Designing a nanobody against a VOC domain protein

The target is a protein containing a VOC (vicinal oxygen chelate) domain. Its site spans two helical stretches with neighboring strands and loops, mixing nonpolar and charged side chains.

Target sequence: MKRRIALTTLLVADYDAAIAWYTGALGFQVLEDRALGEGKRWVVIGPGSTQDAGLLLAQPADAAQQARIGDQTGGRVDHFLYTDDFWRDHAAMQAFGVEFLETPREEPYGTVAVFRDLYGTKWDLLEPKQ

Starting nanobody: QVQLQESGGGLVQPGGSLRLSCAASGFTFSDYAMSWVRQAPGEGREWVSYINANGDFTYYARSVKGRFTIARDNVKNTLYLLMDSLKSDDTAVYYCARLGSPKVGGRAEIHWGQGTQVTVSS

Predicted structure:
Amino acid sequence: MKRRIALTTLLVADYDAAIAWYTGALGFQVLEDRALGEGKRWVVIGPGSTQDAGLLLAQPADAAQQARIGDQTGGRVDHFLYTDDFWRDHAAMQAFGVEFLETPREEPYGTVAVFRDLYGTKWDLLEPKQ
Amino acid sequence: QVQLQESGGGLVQPGGSLRLSCAASGFTFSDYAMSWVRQAPGEGREWVSYINANGDFTYYARSVKGRFTIARDNVKNTLYLLMDSLKSDDTAVYYCARLGSPKVGGRAEIHWGQGTQVTVSS
Repeated sequence: MKRRIALTTLLVADYDAAIAWYTGALGFQVLEDRALGEGKRWVVIGPGSTQDAGLLLAQPADAAQQARIGDQTGGRVDHFLYTDDFWRDHAAMQAFGVEFLETPREEPYGTVAVFRDLYGTKWDLLEPKQ
Repeated sequence: QVQLQESGGGLVQPGGSLRLSCAASGFTFSDYAMSWVRQAPGEGREWVSYINANGDFTYYARSVKGRFTIARDNVKNTLYLLMDSLKSDDTAVYYCARLGSPKVGGRAEIHWGQGTQVTVSS
């Protein structure tokens, strides 16, 4: 059986500003960008391969959704960015201005630190142990 | 050509206020989200505040929330940062940044201003 969770939704205030920040800060690429009419776009970003899970950028449809930008999980970590080299990515992200909320931790499962994105959404940067 | 010119920096005592301005030219200002980013000597960048193109969404770093206000005037093509209750930790060069979009598979396009110095010292 071939099934996967292909996309998860990330609420953003502005497609183009979000693209600029996530590609600059996290080294992401724009994997898809298509007009859907009436100012809506189908924008997928991710770290590289279209075979990996991606983030679908969505602008809020109403005030209730706008209030959820940066707060989709009520302050819990929303996303987990796995990396093959924690310290490389940590250094590049810090140089860009990414806010890390802790000094990196060595855990049985890997090297990890929580960071905030442009909207204050919390992420884990994680290099898992093999 | 895209130009961003910051002004309004200076020396201020703790608890004081400043208003920074960023005059924009060479592009359609109202089409772009904007940010203020600061950098203290010997430190990395800190993304201070964000405002979307039409100005109806703003975001602030925790270090400045409640003290700083970002605003824009799309008629005058000017971005503002109103800074109140300044602390010594706010001492930095402040840059305005235009956030653009890359093509599919491309790199981010962020255009930076020249910066304006803010010094908070007793």

Residues are numbered sequentially along each chain, not by an antibody scheme. All structures and outcomes here are a structural model's predictions, plausible but untested by experiment. Each candidate makes replacements in the working design, the best nanobody so far.

Binder F57, in CDR2, rests against target A13, Q66, I69 and Y119. What does adding a hydroxyl with F57→Y do?

Prediction: The candidate is more likely to bind, by the model, and Y57 is kept. Tyrosine touches the same residues, so the contacts leave the gain unexplained.

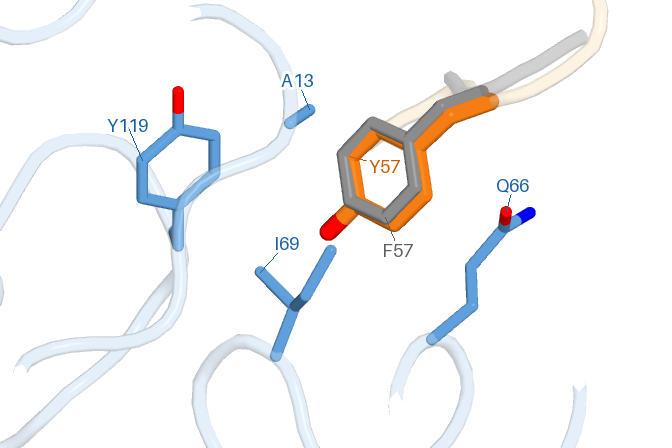
F57→Y, with the old side chain gray, the new one orange, and target A13, Q66, I69 and Y119 blue. The close-ups each come from a single predicted structure, whose polar contacts are dashed; some don't hold up in repeat predictions, and the text doesn't count them.

Binder E109, in CDR3, grazes target A20. What if E109→K reverses its charge?

Prediction: Binding becomes far less likely, so E109 stays. Lysine finds no lasting partner, and although some contacts form elsewhere, binder Y50 loses its packing against target A13 and Y119. The charge may act indirectly.

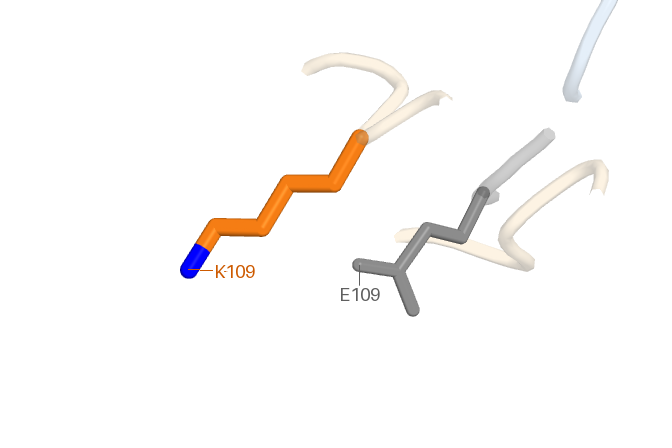
E109→K, with no target residue near enough to draw.

Binder G100 lightly touches target D16, A17 and A20. How does G100→S fare?

Prediction: The model finds it less likely to bind, and glycine remains. Serine still brushes target D16 and A20, but binder A108 and I110 lose contacts with that helix. The loop may need glycine's backbone freedom.

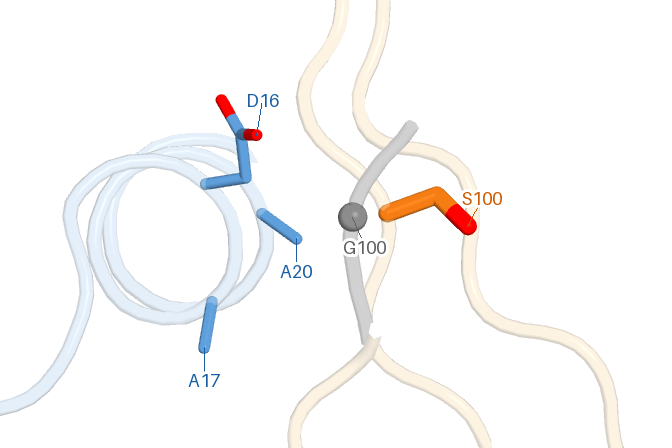
G100→S beside target D16, A17 and A20.

Next door, binder S101 just reaches target D16. What comes of lengthening it with S101→Q?

Prediction: This candidate is less likely to bind and is dropped. Glutamine settles against target D16, but binder A108 and I110 lose their packing on target I19 and A20, perhaps outweighing that gain.

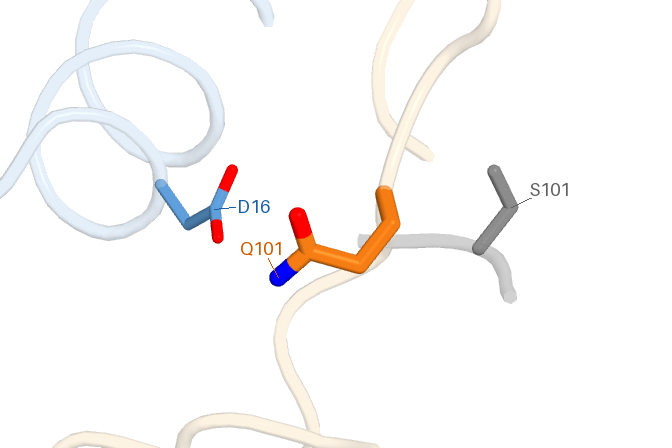
S101→Q near target D16, with the old binder overlaid on the new pose.

Binder F29, in CDR1, has no consistent target contact, while binder N52 skims target A13. What about F29→I + N52→S?

Prediction: Binding is more likely, and both enter the working design. I29 makes no steady contact either, and S52 grazes target A13 and D14. Target D14 gains hydrogen bonds from binder Y50 and the backbone of binder A53. The smaller serine may make room for them, though neither replacement is tested alone.

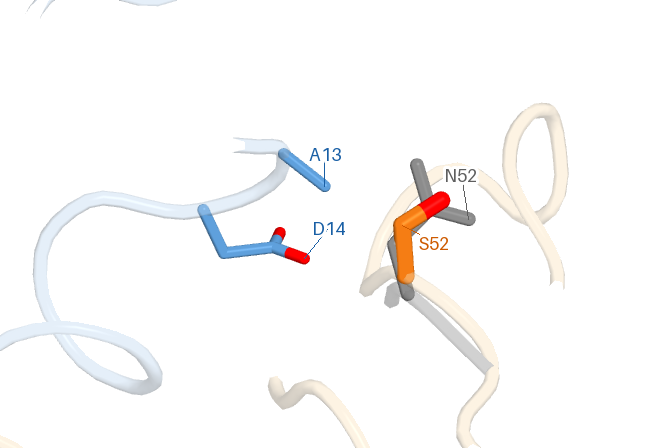
N52→S beside target A13 and D14.

Binder L99, in CDR3, leans on target A17. What happens when L99→A shortens it?

Prediction: The nanobody is far less likely to bind, so leucine stays. The model cannot place this candidate reliably; leucine's nonpolar bulk may be needed against the helix.

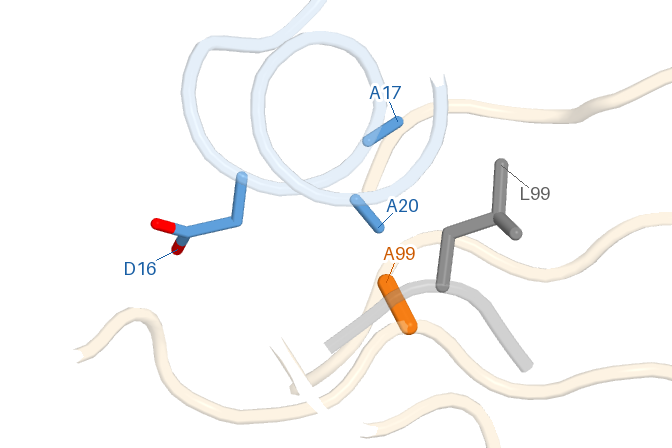
L99→A near target D16, A17 and A20.

Binder P102 has no regular target partner at this point. Does P102→R matter?

Prediction: Binding is about as likely as before, and proline is retained. Arginine only brushes target D16, apparently gaining little from the opposite charge.

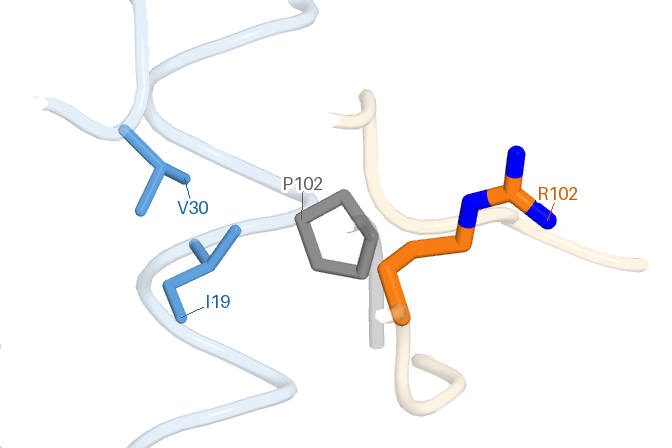
P102→R with target I19 and V30.

Binder A108 sits against target I19 and A20, and binder I110 against target A20 and F96. How do the aromatic rings of A108→W + I110→Y fare?

Prediction: The pair makes binding far less likely and is discarded. No dependable pose emerges. Crowding against the helix is plausible, but either replacement could be responsible.

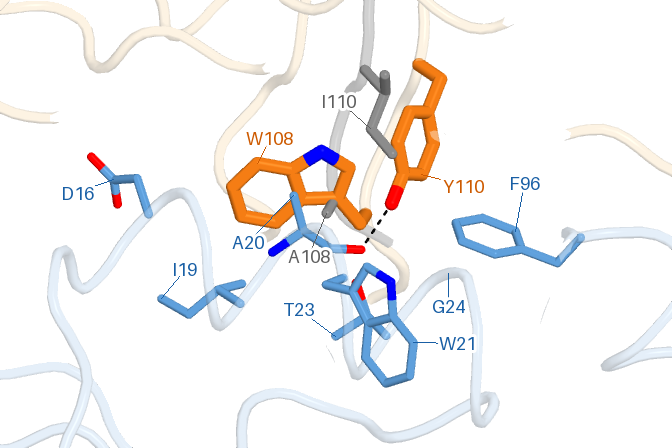
A108→W + I110→Y among target I19, A20, T23 and F96.

Binder Y50, in CDR2, contacts target A13, A17, L118 and Y119, and hydrogen-bonds to target D14 and Y119. What does Y50→T do?

Prediction: By the model, the candidate is more likely to bind, and T50 is carried forward. Threonine merely grazes target W21, but the nanobody shifts. Binder W47 trades its hydrogen bond to the target F96 backbone for a backbone-to-backbone bond with target G97, and reaches target L118. Binder Y57 now meets target D14. Removing a well-connected ring may let the whole interface seat better.

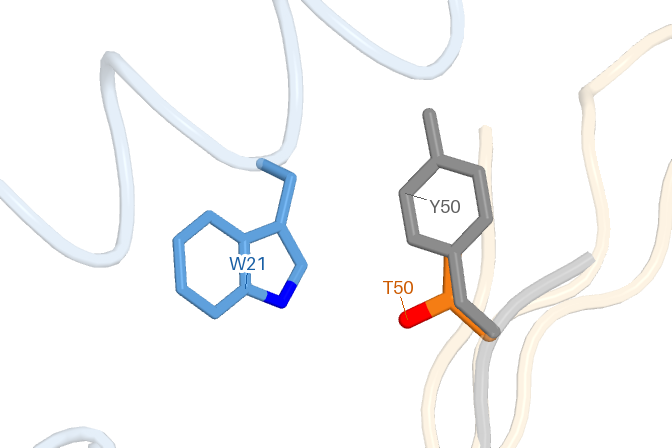
Y50→T near target W21, with the old binder overlaid on the new pose.

Binder V104 lies on a target strand, at V30 and E32. What follows from V104→Y?

Prediction: Binding is far less likely, with no reliable placement, and valine stays. A large ring might disturb the adjacent backbone hydrogen bond between binder G105 and target V30.

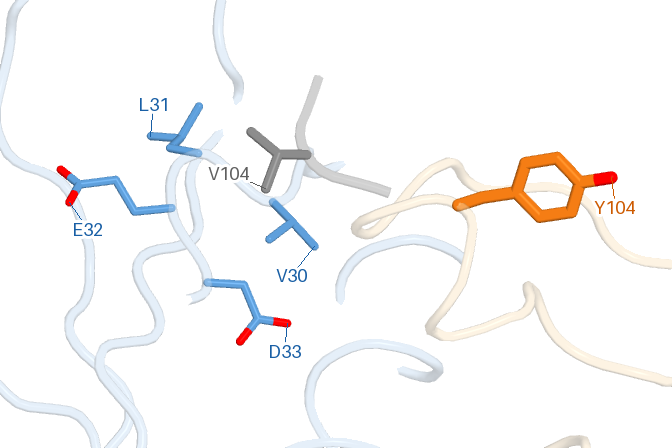
V104→Y laid onto the earlier pose, beside target V30, L31, E32 and D33.

Binder Y57 now rests on target A13 and D14. How does the aliphatic replacement Y57→L compare?

Prediction: The model makes it far less likely to bind, so tyrosine remains. Leucine touches the same pair, but binder W47 loses its packing on target W21. A broad ring may help hold the nanobody's orientation.

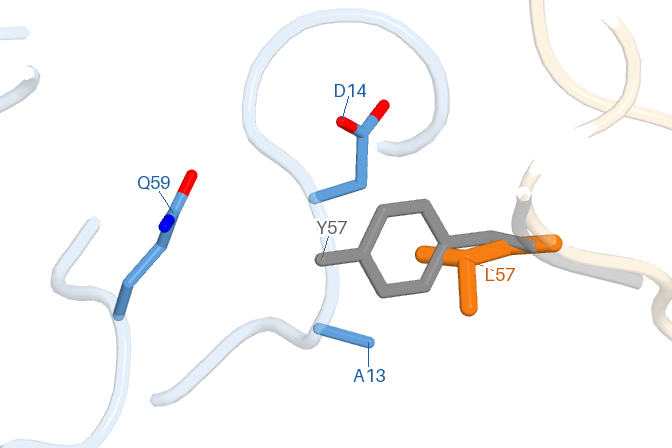
Y57→L with target A13, D14 and Q59.

In the shifted pose, binder L99 meets target A20 and F96. What if L99→F enlarges it?

Prediction: This candidate is far less likely to bind, lacks a trustworthy pose and is set aside. Together with the alanine result, that suggests a space suited to leucine's size and shape.

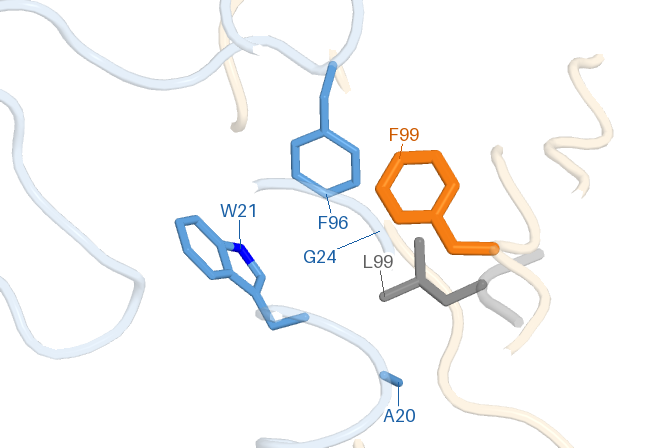
L99→F laid onto the earlier pose, among target A20, W21, G24 and F96.

Binder T50 skims target W21, and binder Y57 covers target A13 and D14. What does restoring the original residues, T50→Y + Y57→F, do?

Prediction: Binding becomes far less likely, and the working design stands. Y50 recovers its former contacts and F57 meets target A13, I69 and Y119, but the pose shifts and binder W47 loses its bond to target G97. This agrees with the earlier single replacements and suggests that seating matters more than one residue's contacts.

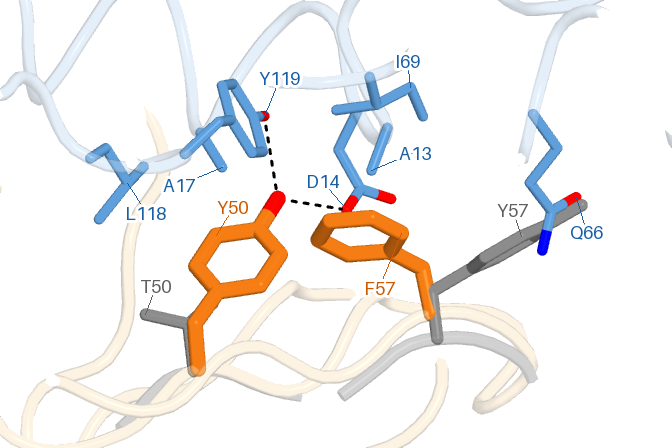
T50→Y + Y57→F near target A13, D14, A17, I69, L118 and Y119, with the old binder overlaid on the new pose.

Binder P102 now presses against target I19 and T23. What is the effect of P102→V?

Prediction: The nanobody is far less likely to bind, so proline stays. Valine touches target T23 and V30 but gives up target I19. In this pose, proline's rigid ring may shape the loop against the helix.

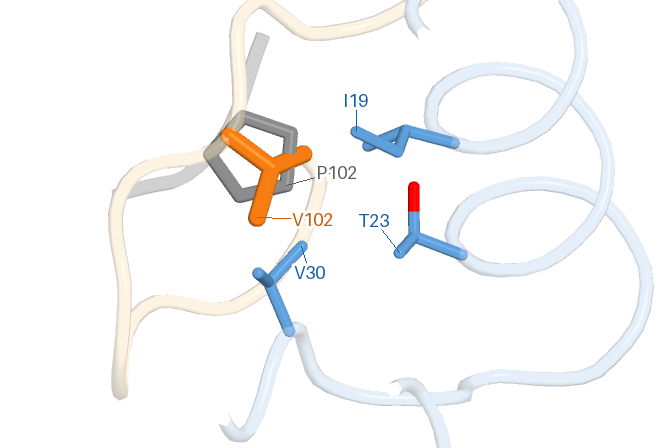
P102→V beside target I19, T23 and V30.

And what if P102→I puts a longer side chain where proline meets target I19 and T23?

Prediction: Binding is again far less likely, and proline is kept. With no credible pose there are no contacts to interpret, but nonpolar bulk seems no substitute for the ring.

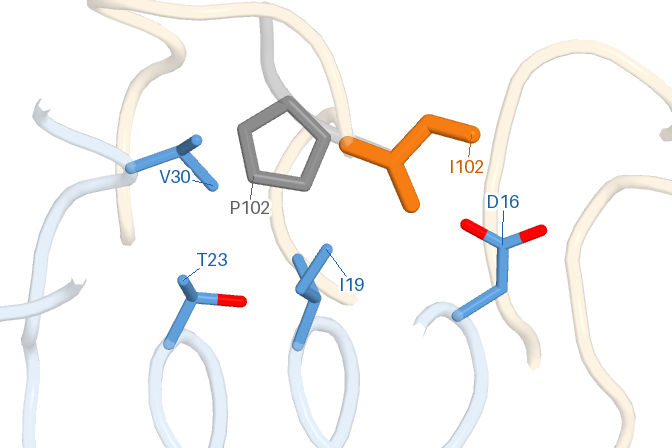
P102→I with target D16, I19, T23 and V30.

Binder T50 lightly touches target W21, as binder S52 does target D14 and A17. What comes of T50→F + S52→L?

Prediction: The model finds binding far less likely and settles on no clear pose, so neither is adopted. Both positions may need to stay small, although their effects are not separated here.

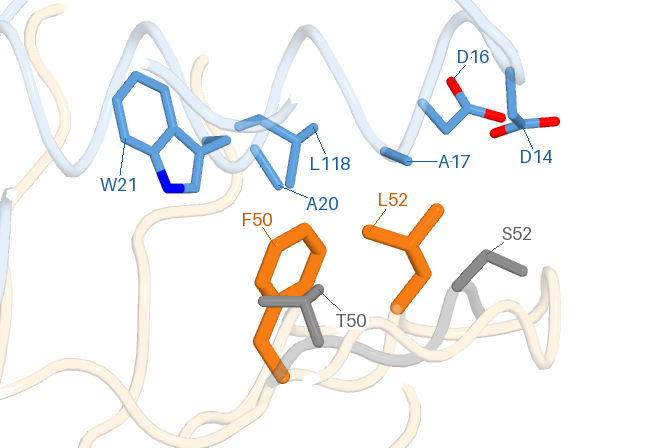
T50→F + S52→L near target D14, A17, W21 and L118.

The best design carries F29→I + Y50→T + N52→S + F57→Y. By the model, it is far more likely to bind than the start, with a confidently predicted interface.

Final nanobody: QVQLQESGGGLVQPGGSLRLSCAASGFTISDYAMSWVRQAPGEGREWVSTISANGDYTYYARSVKGRFTIARDNVKNTLYLLMDSLKSDDTAVYYCARLGSPKVGGRAEIHWGQGTQVTVSS

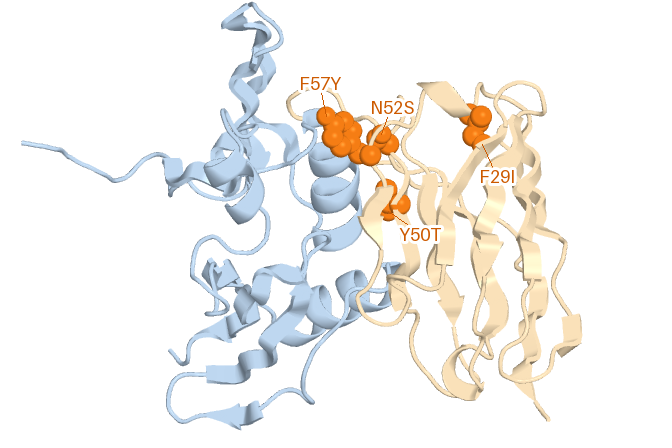
The whole final complex, target pale blue and binder pale orange, with side chains that differ from the start as orange spheres.

So what does this target want? The predictions favor nonpolar packing around target F96 from binder W47, L99, I110 and W112, with backbone hydrogen bonds from binder W47 to target G97 and binder G105 to target V30. They favor tyrosine at binder 57, over target A13 and D14, while binder Y59 covers target A17, L118 and Y119. The roles of binder W47, Y59, G105 and W112 rest on contacts alone, since none is replaced.

On the binder, they also favor a small threonine at 50, possibly serine at 52, and a CDR3 that keeps leucine at 99, glycine at 100, serine at 101, proline at 102 and valine at 104. They argue against lysine at 109, against rings at 50, 99 or 104, and against enlarging 108 and 110 together.